The target is a DUF465 domain-containing protein from Acidobacteriota.

Target sequence: MPESANGPDSGFRPLDKHAMDMSTADPVRDELLRTSQQFRDLVNQHAEHEKRLSELQHLSFPSDEEQNEETVLKRQKLAIKDEIYAMMHHAQAGH

Starting nanobody, numbered sequentially along its chain: DVQLVESGGGLVQPGGSLRLSCAASESISSVNLMAWYRQGPGEQRELVAVINRTGIPNYADSVKGRFTISRDNAKNMVYLLMSNLRPEDTAVYYCNRLRGKPWGQGTQVTVSS

Structure prediction before any mutation:
């Protein structure tokens, strides 16, 4: 299990659009924050990437490495958001 | 302070496979993004792949579908499985945190027909 190269393997799927979001007022989100370390890690990673992206996007003359970092963080932020929504959707459907 | 030791490189024919390993001297479990970079002869170092704490990867377009990054936080290891290797993959490969310094010695991969 810890050596899986693919992470959440065949489970990564595009999500249908939902009213669910990452806001702090969502009861499903609040329950997952209390009960799932994986969910807490994803939310924290998303917030960390968002903060760093804000810093990078305020640079007047970003270096090649800073531009590359920005591209990586944008892709990571999107993938994390998709995983967060997948967990929230699953939790909603199971109740 | 943190030492990163890359290994697993070598000489391989085109189409071949190699698995690179990166051993960290301290815990990487709190490090959000671990990465593999490479530097070919006369080229700038380029990002090849990244992986976050929960195992979500991203890849450079040139290696997508051929390379797989993984990490084992309990063993303080990061891996790069390279398949279907091409001569243009010839480079010294380095492991680090994203934005990390200093660099290790790297491990040489040579893909030669």
């Amino acid at each position: 299990m810890p050596e899986s190269a693919n992470g959440p393997d065949s489970g990564f799927r595009p999500l249908d659009k939902h009213a669910m979001d990452m806001s702090t007022a969502d009861p499903v989100r609040d329950e997952l924050l209390r009960t799932s370390q994986q969910f807490r890690d994803l939310v924290n990673q998303h917030a960390e990437h968002e903060k760093r992206l804000s810093e990078l996007q305020h640079l007047s003359f970003p270096s090649d490495e800073e531009q590359n970092e920005e591209t990586v963080l944008k892709r990571q932020k999107l993938a994390i958001k998709d995983e967060i929504y997948a967990m929230m959707h699953h939790a909603q459907a199971g109740h | 302070d943190v030492q990163l030791v890359e290994s697993g490189g070598g000489l391989v024919q085109p189409g071949g496979s190699l698995r690179l390993s990166c051993a960290a001297s301290e815990s990487i479990s709190s490090v959000n993004l671990m990465a593999w970079y490479r530097q070919g002869p006369g080229e700038q170092r380029e990002l090849v792949a990244v992986i976050n704490r929960t195992g979500i990867p991203n890849y450079a377009d040139s290696v997508k579908g051929r390379f797989t990054i993984s990490r084992d936080n309990a063993k303080n290891m990061v891996y790069l499985l390279m398949s279907n290797l091409r001569p243009e993959d010839t480079a010294v490969y380095y492991c680090n945190r994203l934005r990390g310094k200093p660099w290790g010695q790297g491990t040489q991969v040579t893909v030669s027909s």

All structures and effects on binding described here were computed, not measured.

## Candidate 1

N32Q/R53K had a positive predicted effect and became the parent. In CDR1, N32 had rested against target Q45, whereas the longer Q32 reached target H49. In CDR2, K53 gave up the arginine's salt bridge to target D41 and only grazed target Q45. These contacts do not clearly explain the gain.

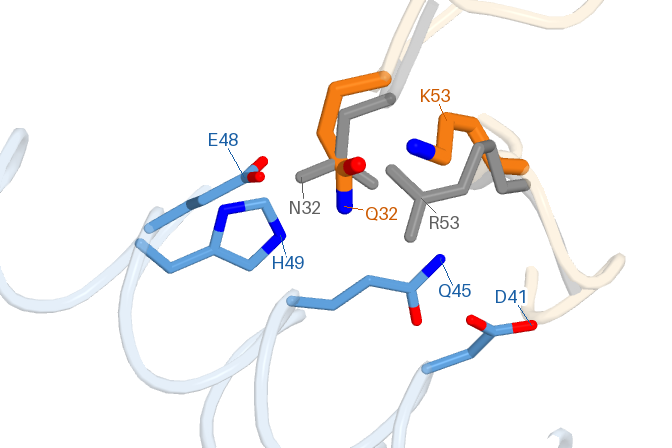
N32Q/R53K near target D41, Q45, E48 and H49, with old side chains gray, new ones orange and target residues blue. Each close-up shows one of several predicted models, with close polar atoms joined by dashes; a bond that most other predictions lack is treated as absent in the text.

## Candidate 2

T54N was computed to be favorable and was carried forward. This CDR2 position kept its hydrogen bond to target Q45 and added packing against target L42. Nearby, binder N52 and K53 settled against target Q45, and I56 reached target E83, suggesting a closer fit of the whole loop.

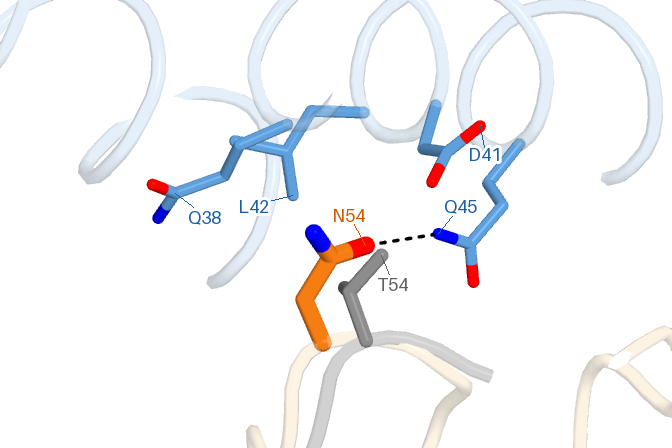
T54N beside target Q38, D41, L42 and Q45.

## Candidate 3

The predicted effect of L33I/N58D was strongly negative. In the parent, L33 lay against target H49 and Q76, while N58 contacted target R75 and hydrogen-bonded to Q76. The candidate could not be placed reliably, perhaps because two partners of target Q76 were altered together.

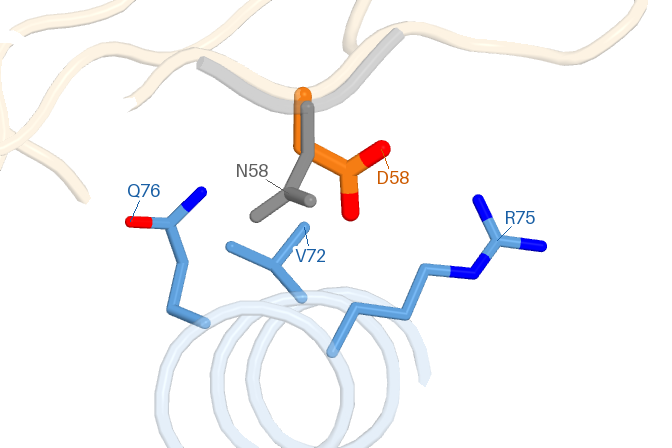
N58D with target V72, R75 and Q76.

## Candidate 4

Q32K/I56N was computed to be highly unfavorable. The parent's Q32 now hydrogen-bonded to target E48, and I56 packed against target I80 and E83. No dependable complex emerged. A polar asparagine may cover target I80 poorly, but its effect was not separated from the lysine's.

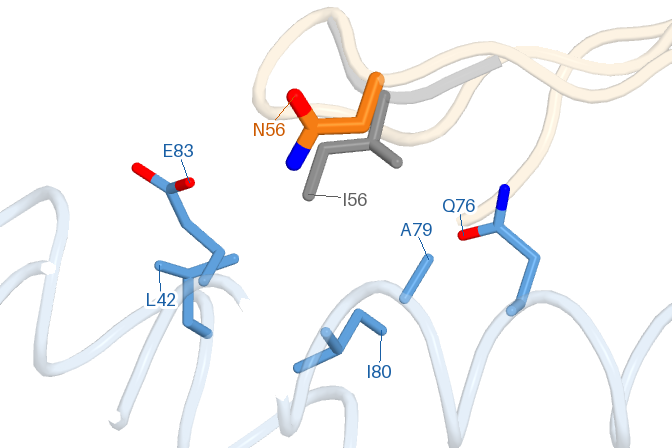
I56N, overlaid on the parent's pose, near target L42, Q76, I80 and E83.

## Candidate 5

On its own, N52M had a large negative predicted effect. The CDR2 asparagine had hydrogen-bonded to both target Q45 and Q76. Methionine is longer and cannot reproduce those amide bonds, which probably explains why its binding mode was left uncertain.

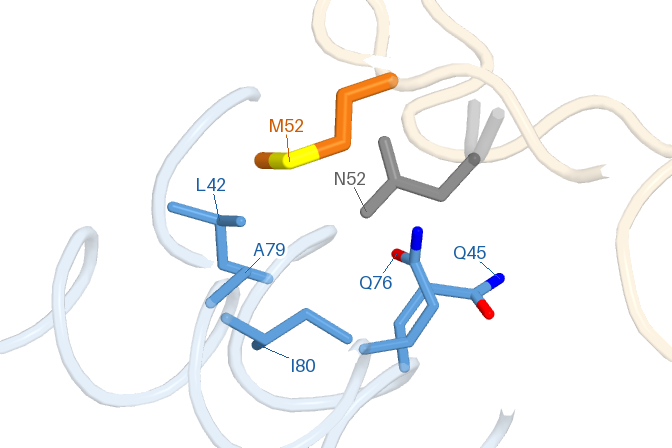
N52M among target L42, Q45, Q76 and I80.

## Candidate 6

I56F/N58Q came out as strongly unfavorable in the computation. Both parent residues hydrogen-bonded to target Q76, I56 through its backbone. Enlarging them may have pushed CDR2 off that helix, although there was no trustworthy model to confirm it.

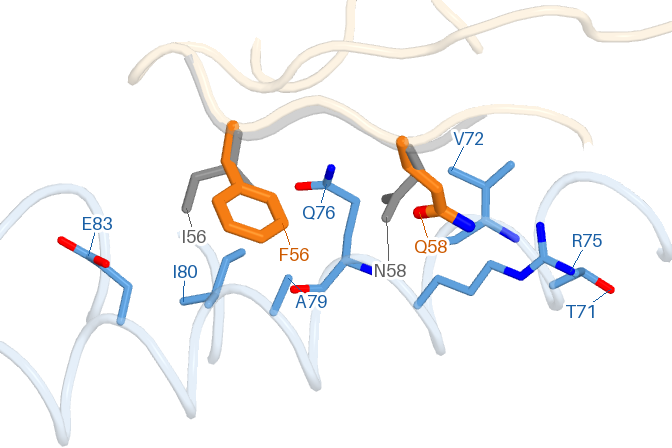
I56F/N58Q, overlaid on the parent's pose, near target R75, Q76, A79 and I80.

## Candidate 7

L33F/N54L left predicted binding about the same, and the parent stayed. F33 kept the leucine's contacts with target H49 and Q76 and added V72 and L73. L54 lost the hydrogen bond to target Q45 but packed along D41, L42 and Q45. Binder N52, K53 and I56 each lost some packing, possibly offsetting the new hydrophobic contact.

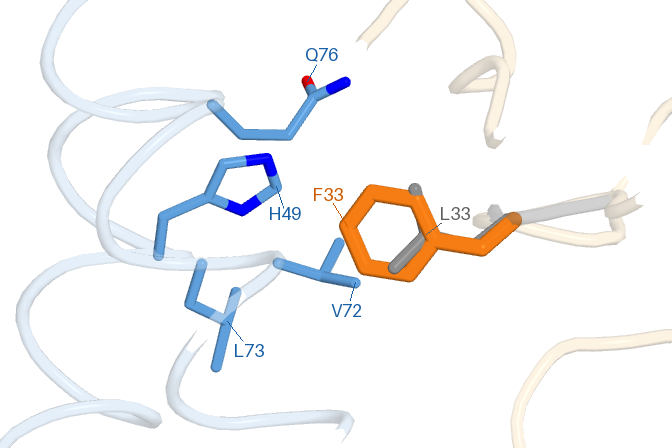
L33F near target H49, V72, L73 and Q76, with the parent overlaid on the new pose.

## Candidate 8

For Q32N/R99S, the predicted effect was strongly negative. Position 32 exchanged its hydrogen bond to target E48 for bonds to Q45 and H49. In CDR3, S99 removed a positive charge from beside target R52, but replaced packing and a salt bridge with target E69 by a hydrogen bond. Serine may have covered too little surface, though either change could be responsible.

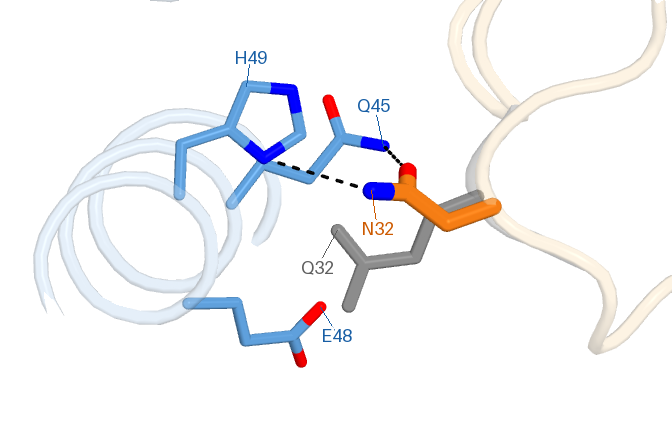
Q32N beside target Q45, E48 and H49.

## Candidate 9

Q32F/L98T was computed to be very unfavorable. Phenylalanine could not keep Q32's hydrogen bond to target E48, and threonine offered less hydrophobic surface where L98 of CDR3 had met target V72. With no reliable placement, both explanations remained tentative.

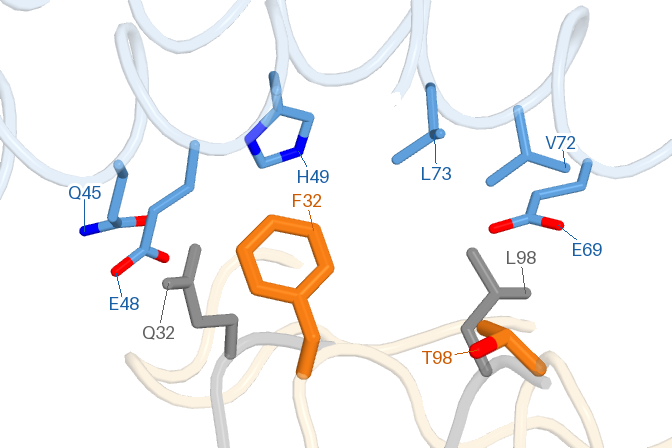
Q32F/L98T with target Q45, E48, H49, E69 and V72.

## Candidate 10

L33K produced a large negative predicted effect. Leucine had sat against target H49 and Q76, and the lysine variant found no convincing fit. Burying a charge near the hydrophobic target residues V72 and L73 was a likely cost.

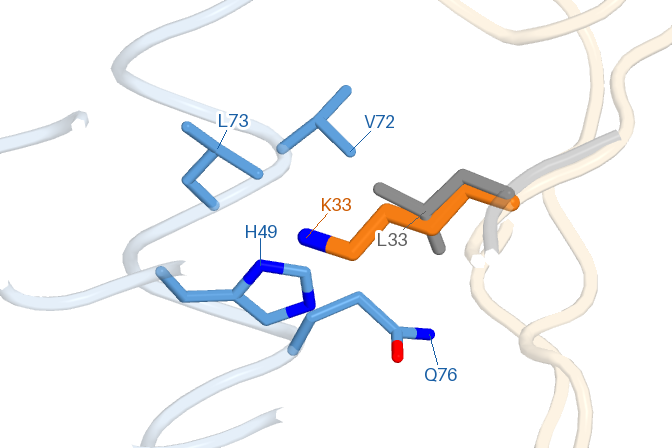
L33K, overlaid on the parent's pose, near target H49, V72, L73 and Q76.

## Candidate 11

N52L/I56F was computed to be strongly unfavorable. Leucine removed the amide that linked target Q45 and Q76, while phenylalanine added bulk by target I80. The complex was poorly defined, as with N52M, so losing the asparagine may have been enough.

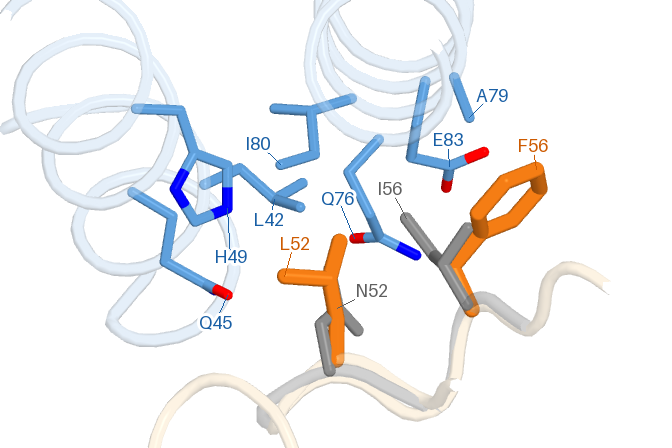
N52L/I56F, overlaid on the parent's pose, near target Q45, H49, Q76 and I80.

## Candidate 12

N54I/R99H had a large positive predicted effect and became the parent. I54 traded a hydrogen bond to target Q45 for packing across D41, L42 and Q45. H99 gave up the salt bridge to target E69 and escaped the like charge of target R52. It instead lay against target E65 and N68, hydrogen-bonding to N68 and the E65 backbone.

Binder Q32 and N52 also gained hydrogen bonds, to target Q45 and H49 respectively. Better hydrophobic cover and reduced repulsion were both plausible causes, but neither change was tested alone.

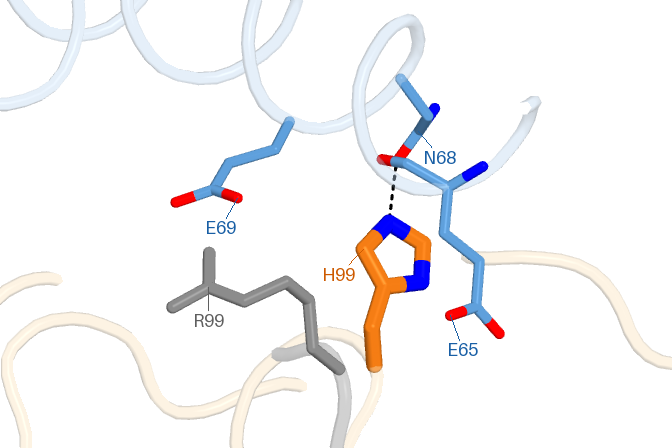
R99H near target E65, N68 and E69, with the previous parent overlaid on the new pose.

## Candidate 13

N58D alone was computed to be highly unfavorable. Aspartate formed a salt bridge with target R75 but lost the asparagine's packing and hydrogen bonds with target Q76, including one to its backbone. Binder K64 also came close to the like-charged target R75. The amide's ability to donate hydrogen bonds apparently mattered more than the new charge pair.

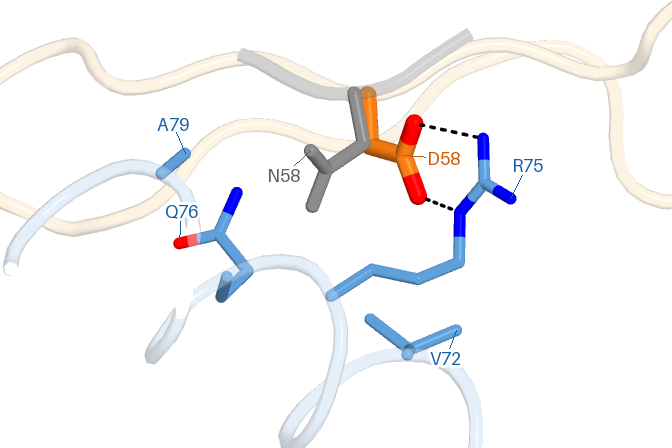
N58D beside target V72, R75, Q76 and A79.

## Candidate 14

With L33P/I54L, the predicted effect was strongly negative. L33 had touched target Q76 and I54 had covered target D41, L42 and Q45, but the new contacts could not be assigned with confidence. Proline's backbone constraint was the likelier cause, since candidate 7 had tolerated L54.

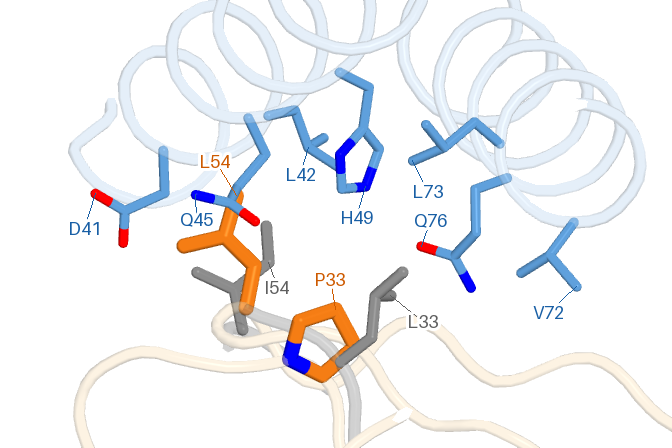
L33P/I54L, overlaid on the parent's pose, near target L42, Q45, H49 and Q76.

## Candidate 15

N52H/I54V was computed to be very unfavorable. The parent's N52 hydrogen-bonded to target Q45, H49 and Q76, an arrangement a histidine ring may not fit. Valine also offered less surface than isoleucine toward target L42. No credible complex was available to distinguish these effects.

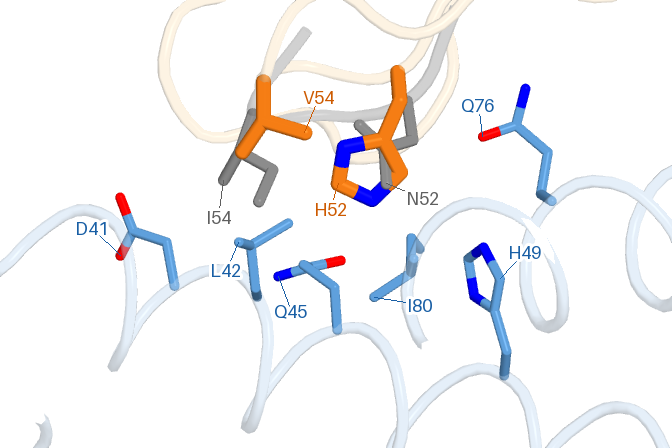
N52H/I54V among target D41, L42, Q45, H49 and Q76.

## Candidate 16

The predicted effect of I56Y/N58S was large and negative. Y56 kept the isoleucine's contacts and added target A79, but S58 touched only target V72, abandoning R75 and Q76. Binder L33 lost its packing against target Q76 and N52 its hydrogen bond to it, suggesting that the network around that glutamine had loosened.

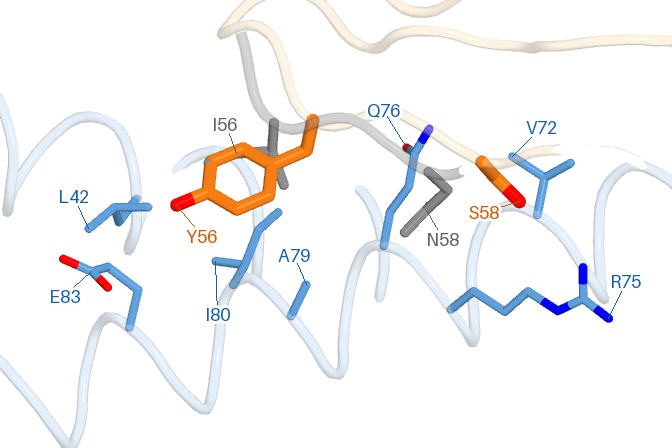
I56Y/N58S with target V72, R75, Q76, A79 and I80.

## Candidate 17

Y59N was computed to be roughly neutral and was not kept. Tyrosine had only brushed target R75, and N59 hydrogen-bonded to it through the backbone. The side chain at this CDR2 position seemed to matter little.

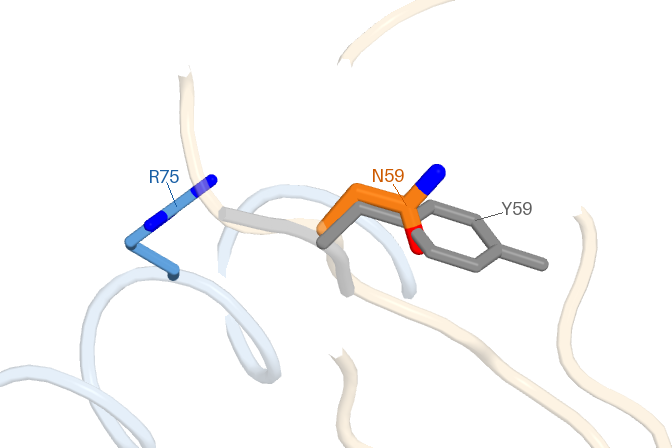
Y59N beside target R75.

## Candidate 18

L33F/Y59E made no appreciable difference to predicted binding, so the parent remained. F33 extended contact from target Q76 to H49, V72 and L73. Target R75 gained a hydrogen bond from the E59 backbone and a salt bridge from binder D61. The contacts do not explain why these additions brought no benefit.

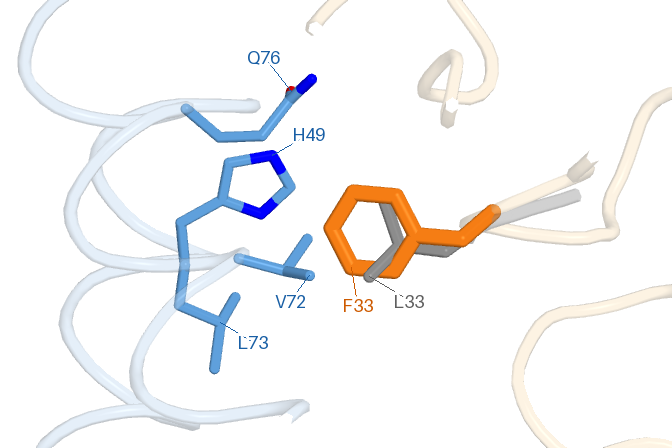
L33F among target H49, V72, L73 and Q76.

## Candidate 19

I56F by itself had a negative predicted effect. The ring retained contact with target L42 and I80 and added A79 and E83. However, target Q76 lost its packing with L33, its hydrogen bond with N52 and its backbone bond with N58. The extra bulk probably displaced these neighboring binder residues.

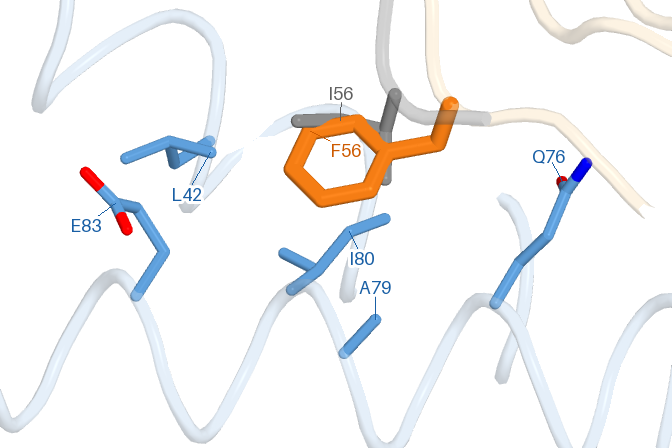
I56F near target L42, Q76, A79, I80 and E83.

## What the predictions favor

Candidate 12 was the best design overall. It carried N32Q/R53K/T54I/R99H relative to the start and was computed to be far more favorable, with a confidently modelled interface.

Final sequence: DVQLVESGGGLVQPGGSLRLSCAASESISSVQLMAWYRQGPGEQRELVAVINKIGIPNYADSVKGRFTISRDNAKNMVYLLMSNLRPEDTAVYYCNRLHGKPWGQGTQVTVSS

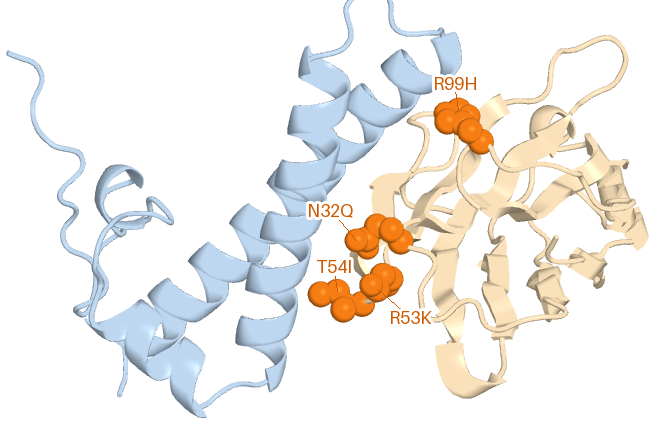
The final complex, with the target pale blue, the binder pale orange and side chains that differ from the start as orange spheres.

The predictions favor a binder whose CDR2 satisfies target Q45 and Q76 with small amides. Binder N52 linked target Q45, H49 and Q76, while N58 held both the side chain and backbone of Q76. Every candidate that replaced either asparagine was strongly unfavorable.

Around this polar center, they favor aliphatic side chains: I54 over target D41, L42 and Q45, I56 against target L42 and I80, L33 against target Q76, and V50 and L98 on target V72. At the edges, the best design placed Q32 by target Q45 and H49, K53 by target Q45, H99 by target E65 and N68, and K101 in a salt bridge with target E65. The support for Q32, K53, I54 and H99 came from paired changes only.

Phenylalanine at binder position 33 and polar replacements at 59 were tolerated without gain. The predictions argue against lysine and probably proline at 33, hydrophobic replacements at 52, aromatic rings at 56 and aspartate at 58. Added packing or a new salt bridge did not compensate when the hydrogen bonds to target Q76 were lost.